Client: How does a nanobody grip a site that sets greasy side chains beside a polar, acidic loop? The target is a DUF4176 domain-containing protein from Weissella minor.

Target sequence: MELASFNEMKGTIMELEYLPLGSVVKLKGGDAELMIIGRLPIMSNEEQSEALVYDYMACLDPVGVNVEEAYYFNQDDINEVVFEGYASKQEVEFQNKLAQWLVENDGKFQKGRVD

Starting nanobody: QVQLVESGGGLVQPGGSLRLSCAASGSTYRLLNVGWYRQAPGKQRELVAHILLLGSTNYADSVKGRFTISRDNAKNTVYLQMNSLKPEDTAVYYCNEDPSGYDGFILVIRKKPGSWGQGTQVTVSS

Structure prediction before any mutation:
């Protein structure tokens, strides 16, 4: 097997804008460990006239997904990255789609805030 | 609790048209992915048409070419234009938001479960 691929693949690995799924973080002002299970969720609530976008959706590690108690936050809310999740080639391609989507939809959604 | 409010129903002859409207109760709730449903007496509620936050649409086979779902995000309203109405279209029509799901690859979250409103009666009769 030709091994130009291994060094070449490392040379093409790009720094991702978002943490991969399965990453575990702690937020500013809290000690809970949160596992990232989604990127760029869009939601609405009764107190806002606009749809809200967050950088991340997470669940409590190690409990797992609870649809009514998921956590939503942004890059600036992260205090510590405890573990960085798996980033396949498909993850890199997916994040390129997210970045393109953000450019195409700039200004259409209000950024949500952690309270 | 937020409820969607349906309006625009009425009595119409076969071949006629109606335009239904779907808006949130209160002034601040922003509609995301929305479906129009209908329920005739003694039948199950069925999806009629569906529109995603960014405008993609889908229709039940029985209404394709006759019904058009649309949205006006500035007015925060979803519409169902119903043309060439048939007696089989007689039902109470409801709108509701989808459960959390996708618009393409973008995850769209409904933070609270939706509830059904009162609906709007559409009667197609000669």

Consultant: It has to cover nonpolar surface while satisfying the polar groups it takes away from water. The structures and binding effects here are a model's predictions, presumably sensible guesses, and none is a measurement.

Numbering is sequential along each chain, with no antibody scheme. Initially, the binder's CDR1 meets the target loop from Ser44 to Ala51, while CDR2 covers target Ile42, Trp101 and Phe109. CDR3 lies against the helix bearing Trp101 and pairs its backbone with that of Ile42.

Client: What does R30N/L54F do? Binder Arg30 has a backbone hydrogen bond to target Ser44 and touches Glu50 and Ala51, while binder Leu54 meets target Trp101 and Phe109.

Consultant: The calculation disfavors it, so the start remains the working design. Asn30 trades the Ser44 bond for one to target Ser49's backbone, and Phe54 adds target Ile42. Neither edit can be blamed separately.

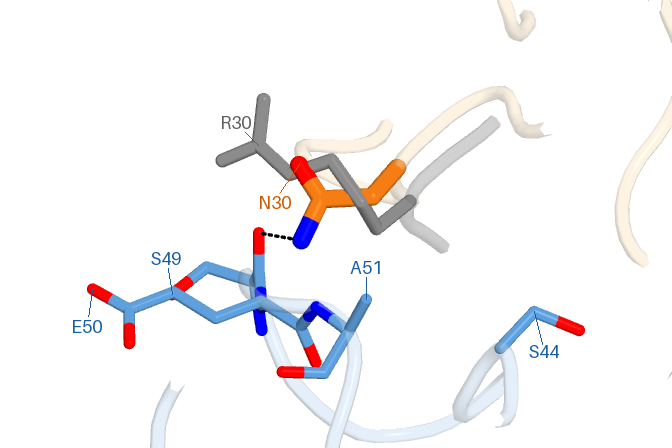
R30N near target Ser44, Ser49, Glu50 and Ala51, with the old side chain gray, the new one orange and target residues blue. Each close-up shows one of several predicted models, with close polar atoms joined by dashes; the text goes by what most predictions agree on, which may be fewer bonds.

Client: And S100V? Ser100 in CDR3 has no lasting target contact.

Consultant: This is predicted to stabilize the complex and becomes the working design. Val100 reaches target Val67, probably burying nonpolar surface that the small, polar serine leaves uncovered.

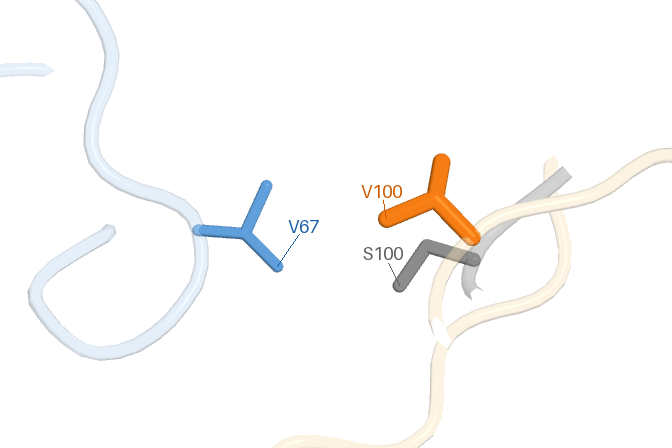
S100V beside target Val67.

Client: What about T28K/R110G? Binder Thr28 now only grazes target Ser49, and binder Arg110 hydrogen-bonds to target Ser44.

Consultant: The pair is favored by the calculation and carried forward. Lys28 skims target residues Asn45 to Ser49, Gly110 makes no persistent contact, and binder Tyr29 gains target Ser44 and Asn45. Lysine may suit the acidic loop, or removing arginine may let CDR1 settle against it.

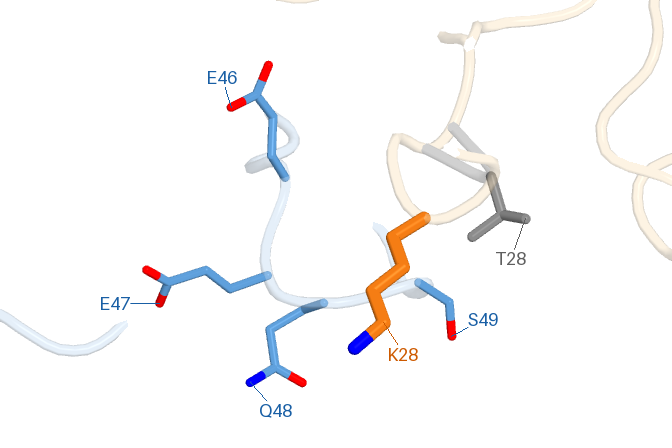
T28K beside target Glu46, Glu47, Gln48 and Ser49.

Client: How does V108L fare? Val108 in CDR3 just brushes target Ile42.

Consultant: By the model, it is far less likely to bind. Leu108 rests against Ile42, but binder Leu53 loses its contact there. The longer side chain may displace its neighbor or suit the local backbone less well.

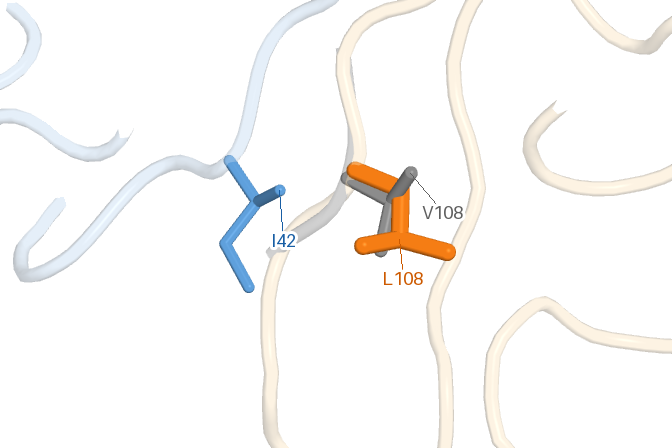
V108L beside target Ile42.

Client: And L53P/L54F in CDR2? Leu53 touches target Ile42 and Phe109, and Leu54 touches target Trp101.

Consultant: The calculation strongly disfavors it. Pro53 loses hold of the target, although Phe54 reaches both Trp101 and Phe109. Proline plausibly removes a hydrophobic support and distorts the loop, but the phenylalanine could share the blame.

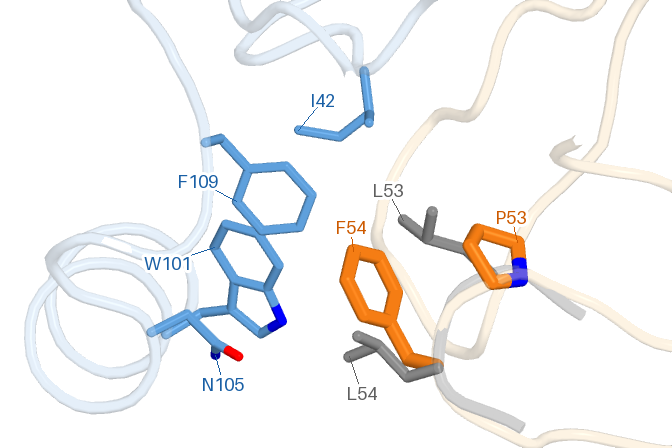
L53P/L54F with target Ile42, Trp101, Asn105 and Phe109.

Client: What if V108G removes the binder side chain that brushes target Ile42?

Consultant: That is predicted to destabilize the complex greatly, and no reliable binding arrangement emerges. With leucine also disfavored, I infer that compact, beta-branched valine helps keep this stretch extended for backbone pairing.

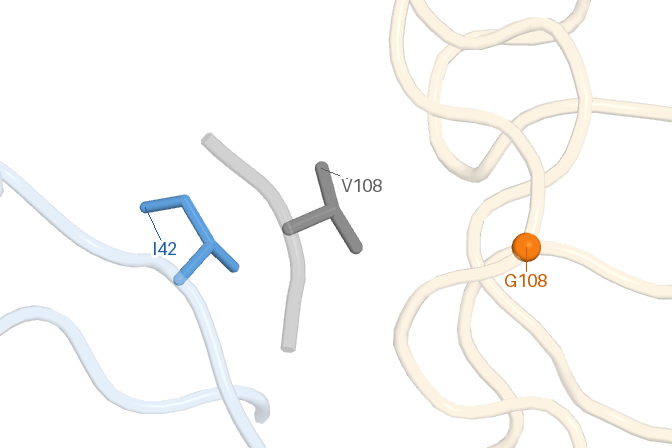
V108G laid onto the working design's pose, near target Ile42.

Client: What about L32E? Leu32 in CDR1 currently rests on target Met43.

Consultant: It is strongly disfavored by the calculation. Glu32 hydrogen-bonds to target Ser44, but binder Tyr29 loses Ser44 and Asn45. The new bond probably cannot repay the cost of partly burying a negative charge near an acidic loop.

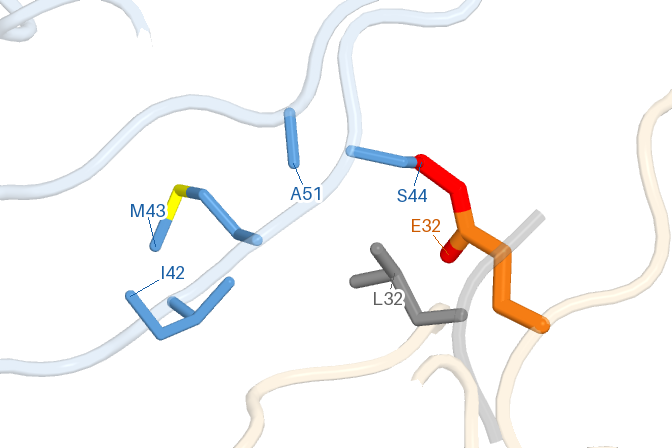
L32E among target Ile42, Met43, Ser44 and Ala51.

Client: And L53I/I109W? Binder Leu53 covers target Ile42 and Phe109. Binder Ile109 pairs its backbone with Ile42 and touches target Met57 and Tyr72.

Consultant: Binding becomes much less likely, by the model. Trp109 keeps those partners, hydrogen-bonds to Tyr72 and reaches target Val67, but binder Val100 loses Val67 and Ile53 loses Ile42. Crowding by the indole or altered branching at position 53 could be responsible.

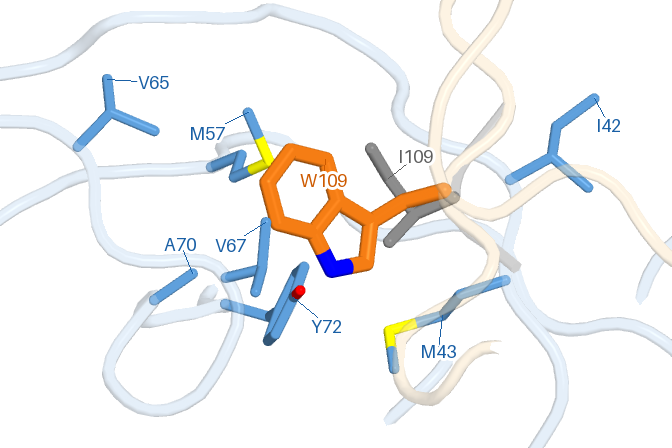
I109W among target Ile42, Met57, Val67, Tyr72 and their neighbors.

Client: What does F105Y do? Phe105 in CDR3 lies against the target helix at Phe94, Lys97, Leu98 and Trp101.

Consultant: Predicted stability is essentially unchanged, and the working design keeps phenylalanine. Tyr105 retains only Phe94 and Lys97, so the ring may do enough through those partners.

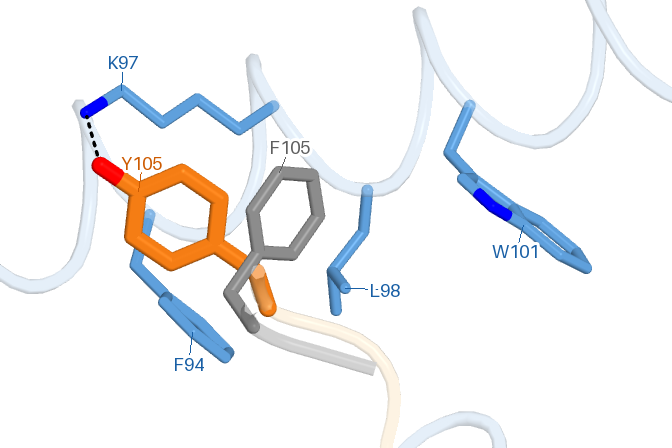
F105Y against target Phe94, Lys97, Leu98 and Trp101.

Client: And V100L, where binder Val100 touches target Val67?

Consultant: The calculation favors it, and it joins the working design. Leu100 keeps Val67, while binder Leu107 gains target Gly38. The longer aliphatic chain probably fills this nonpolar patch more fully.

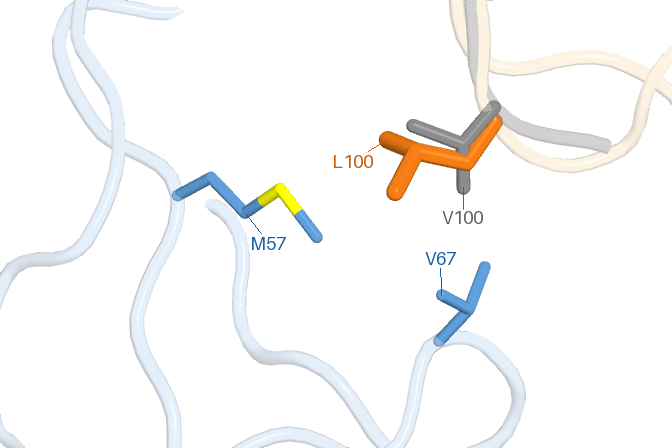
V100L near target Met57 and Val67.

Client: How about I109P? Binder Ile109 still bonds to target Ile42's backbone and leans on Met57 and Tyr72.

Consultant: A large destabilization is predicted, and the model cannot place the binder with confidence. Proline lacks an amide hydrogen and restricts the backbone, so it likely disrupts the pairing with Ile42.

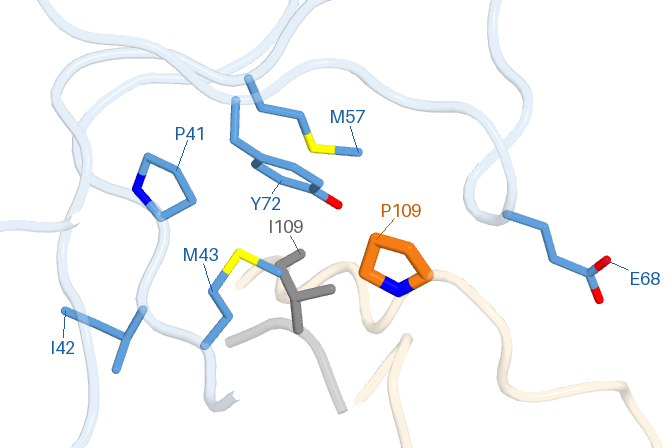
I109P laid onto the working design's pose, near target Ile42, Met43, Met57 and Tyr72.

Client: What about I106L? Ile106 in CDR3 contacts target Trp101.

Consultant: This design is less likely to bind, by the model. Leu106 keeps Trp101 and adds target Ile42, but binder Leu54 loses Trp101. Moving the branch may upset how CDR2 and CDR3 share that ring.

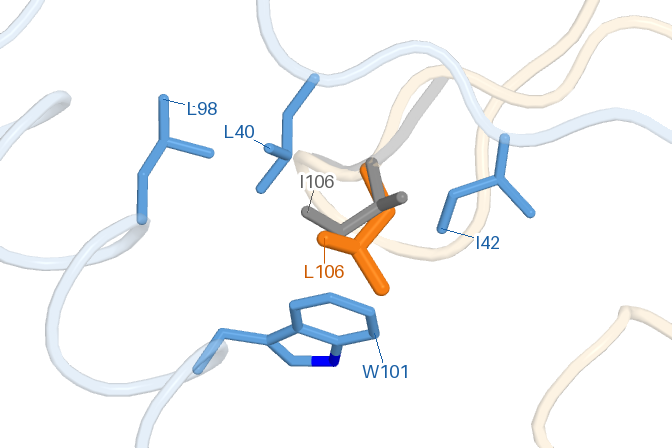
I106L among target Leu40, Ile42, Leu98 and Trp101.

Client: And Y29F? Tyr29 in CDR1 sits against target Ser44 and Asn45.

Consultant: The calculation disfavors it heavily. Phe29 meets target Ser44 and Glu46, binder Lys28 loses target Gln48, and binder Arg30 loses a hydrogen bond to target Ser49's backbone. The hydroxyl may help position CDR1, though no bond from it to the target explains so large an effect.

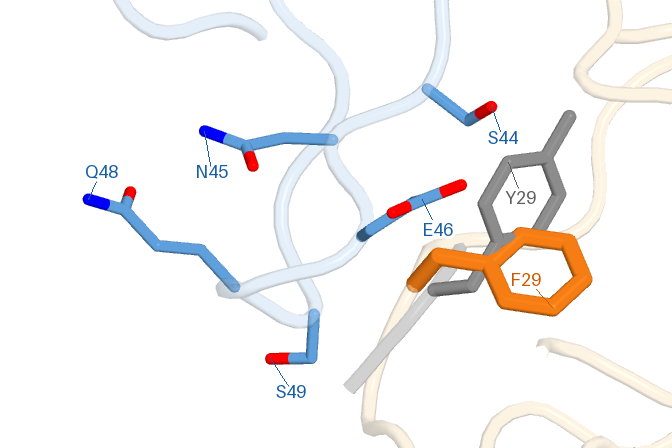
Y29F beside target Ser44, Asn45, Glu46, Gln48 and Ser49.

Client: What does P99F/F105W do in CDR3? Pro99 lightly contacts target Val67, and Phe105 covers the target helix.

Consultant: It is predicted to destabilize the complex severely. Phe99 takes up Val67 as binder Leu100 loses it, and Trp105 lacks the contacts with target Leu98 and Trp101. Binder Lys112 gains a salt bridge to target Glu68, apparently too little compensation. Either bulky ring might fit poorly, or the loop may need proline's rigidity.

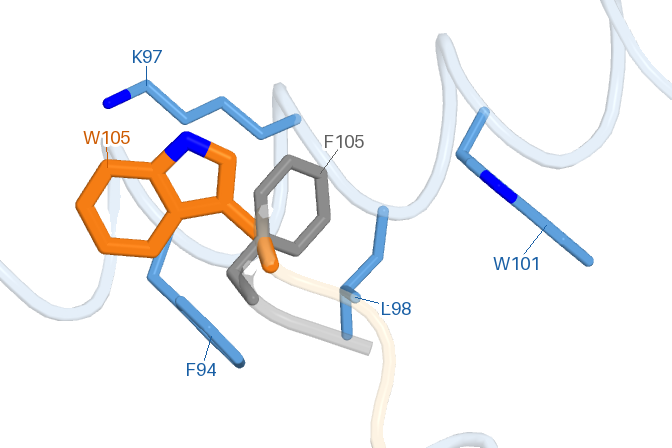
F105W against target Phe94, Lys97, Leu98 and Trp101.

Client: And I106D/L107D? Binder Ile106 touches target Trp101. Binder Leu107 meets target Gly38 and Pro41 and pairs with Ile42's backbone.

Consultant: The model finds it far less likely to bind and offers no trustworthy placement. Carboxylates are costly to strip of water, and this largely nonpolar surface probably gives little in return.

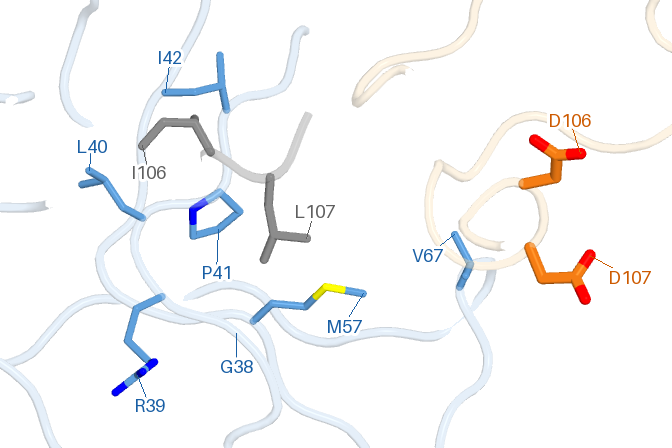
I106D/L107D laid onto the working design's pose, near target Gly38 to Ile42, Met57 and Val67.

Client: What about the reversal K28T? Binder Lys28 now lies against target Gln48 and Ser49.

Consultant: The calculation is about indifferent, so lysine stays. Thr28 hydrogen-bonds to target Glu46's backbone. The positive charge seems dispensable, hinting that R110G drives the earlier paired gain, though the surrounding design differs here.

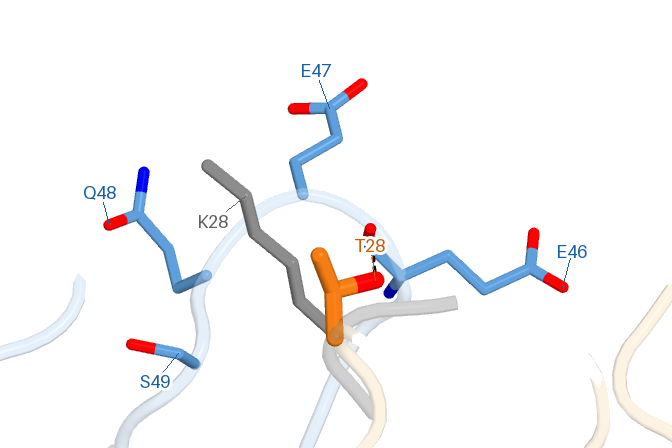
K28T beside target Glu46, Glu47, Gln48 and Ser49.

Client: And R30S? Binder Arg30 hydrogen-bonds to target Ser44 and Ser49 and touches Ala51.

Consultant: It is sharply disfavored by the calculation. Ser30 bonds to the backbone of target Asn45 and Gln48, but binder Leu100 loses target Val67 and binder Leu107 loses target Gly38. A short residue may rearrange the loop at CDR3's expense, and it gives up a charge suited to the acidic surroundings.

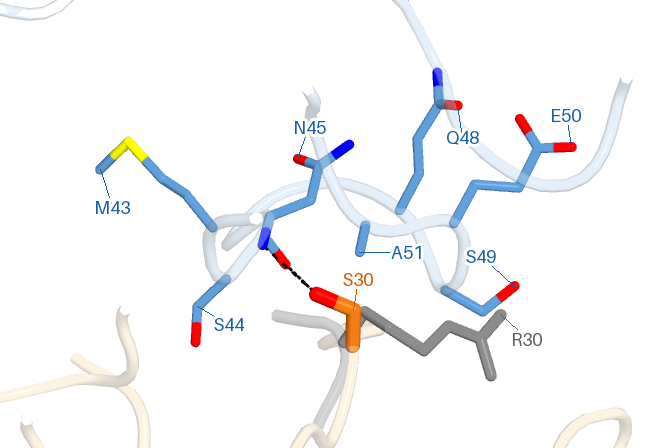
R30S among target Ser44, Asn45, Gln48, Ser49, Ala51 and their neighbors.

Client: Which design comes out best overall?

Consultant: The one carrying T28K/S100L/R110G. By the model, it is far more likely to bind than the start, and its interface is confidently predicted.

Final nanobody: QVQLVESGGGLVQPGGSLRLSCAASGSKYRLLNVGWYRQAPGKQRELVAHILLLGSTNYADSVKGRFTISRDNAKNTVYLQMNSLKPEDTAVYYCNEDPLGYDGFILVIGKKPGSWGQGTQVTVSS

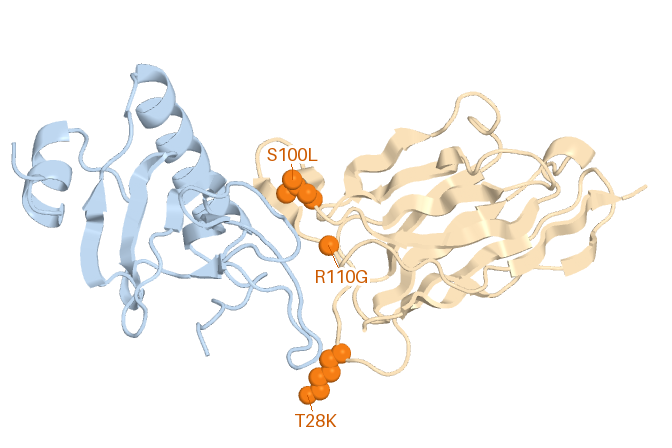
The whole final complex, with the target pale blue, the binder pale orange and side chains that differ from the start as orange spheres.

Client: So what does this target want from a binder?

Consultant: The predictions favor a hydrophobic CDR3 whose Leu107 and Ile109 pair with target Ile42's backbone, with compact Val108 between them. They favor binder Leu100 against target Val67, isoleucine at binder position 106, and phenylalanine or tyrosine at 105 against the helix. Binder leucines 32, 53 and 54 complete the nonpolar cover. Along the acidic loop, they favor keeping binder Tyr29 and Arg30, while position 28 accepts lysine or threonine and 110 can do without a side chain.

They argue against acidic residues facing the nonpolar surface, proline or glycine within the paired stretch, and extra bulk that displaces a neighbor. Even conservative edits can be costly in these predictions, so weigh each new contact against those lost elsewhere.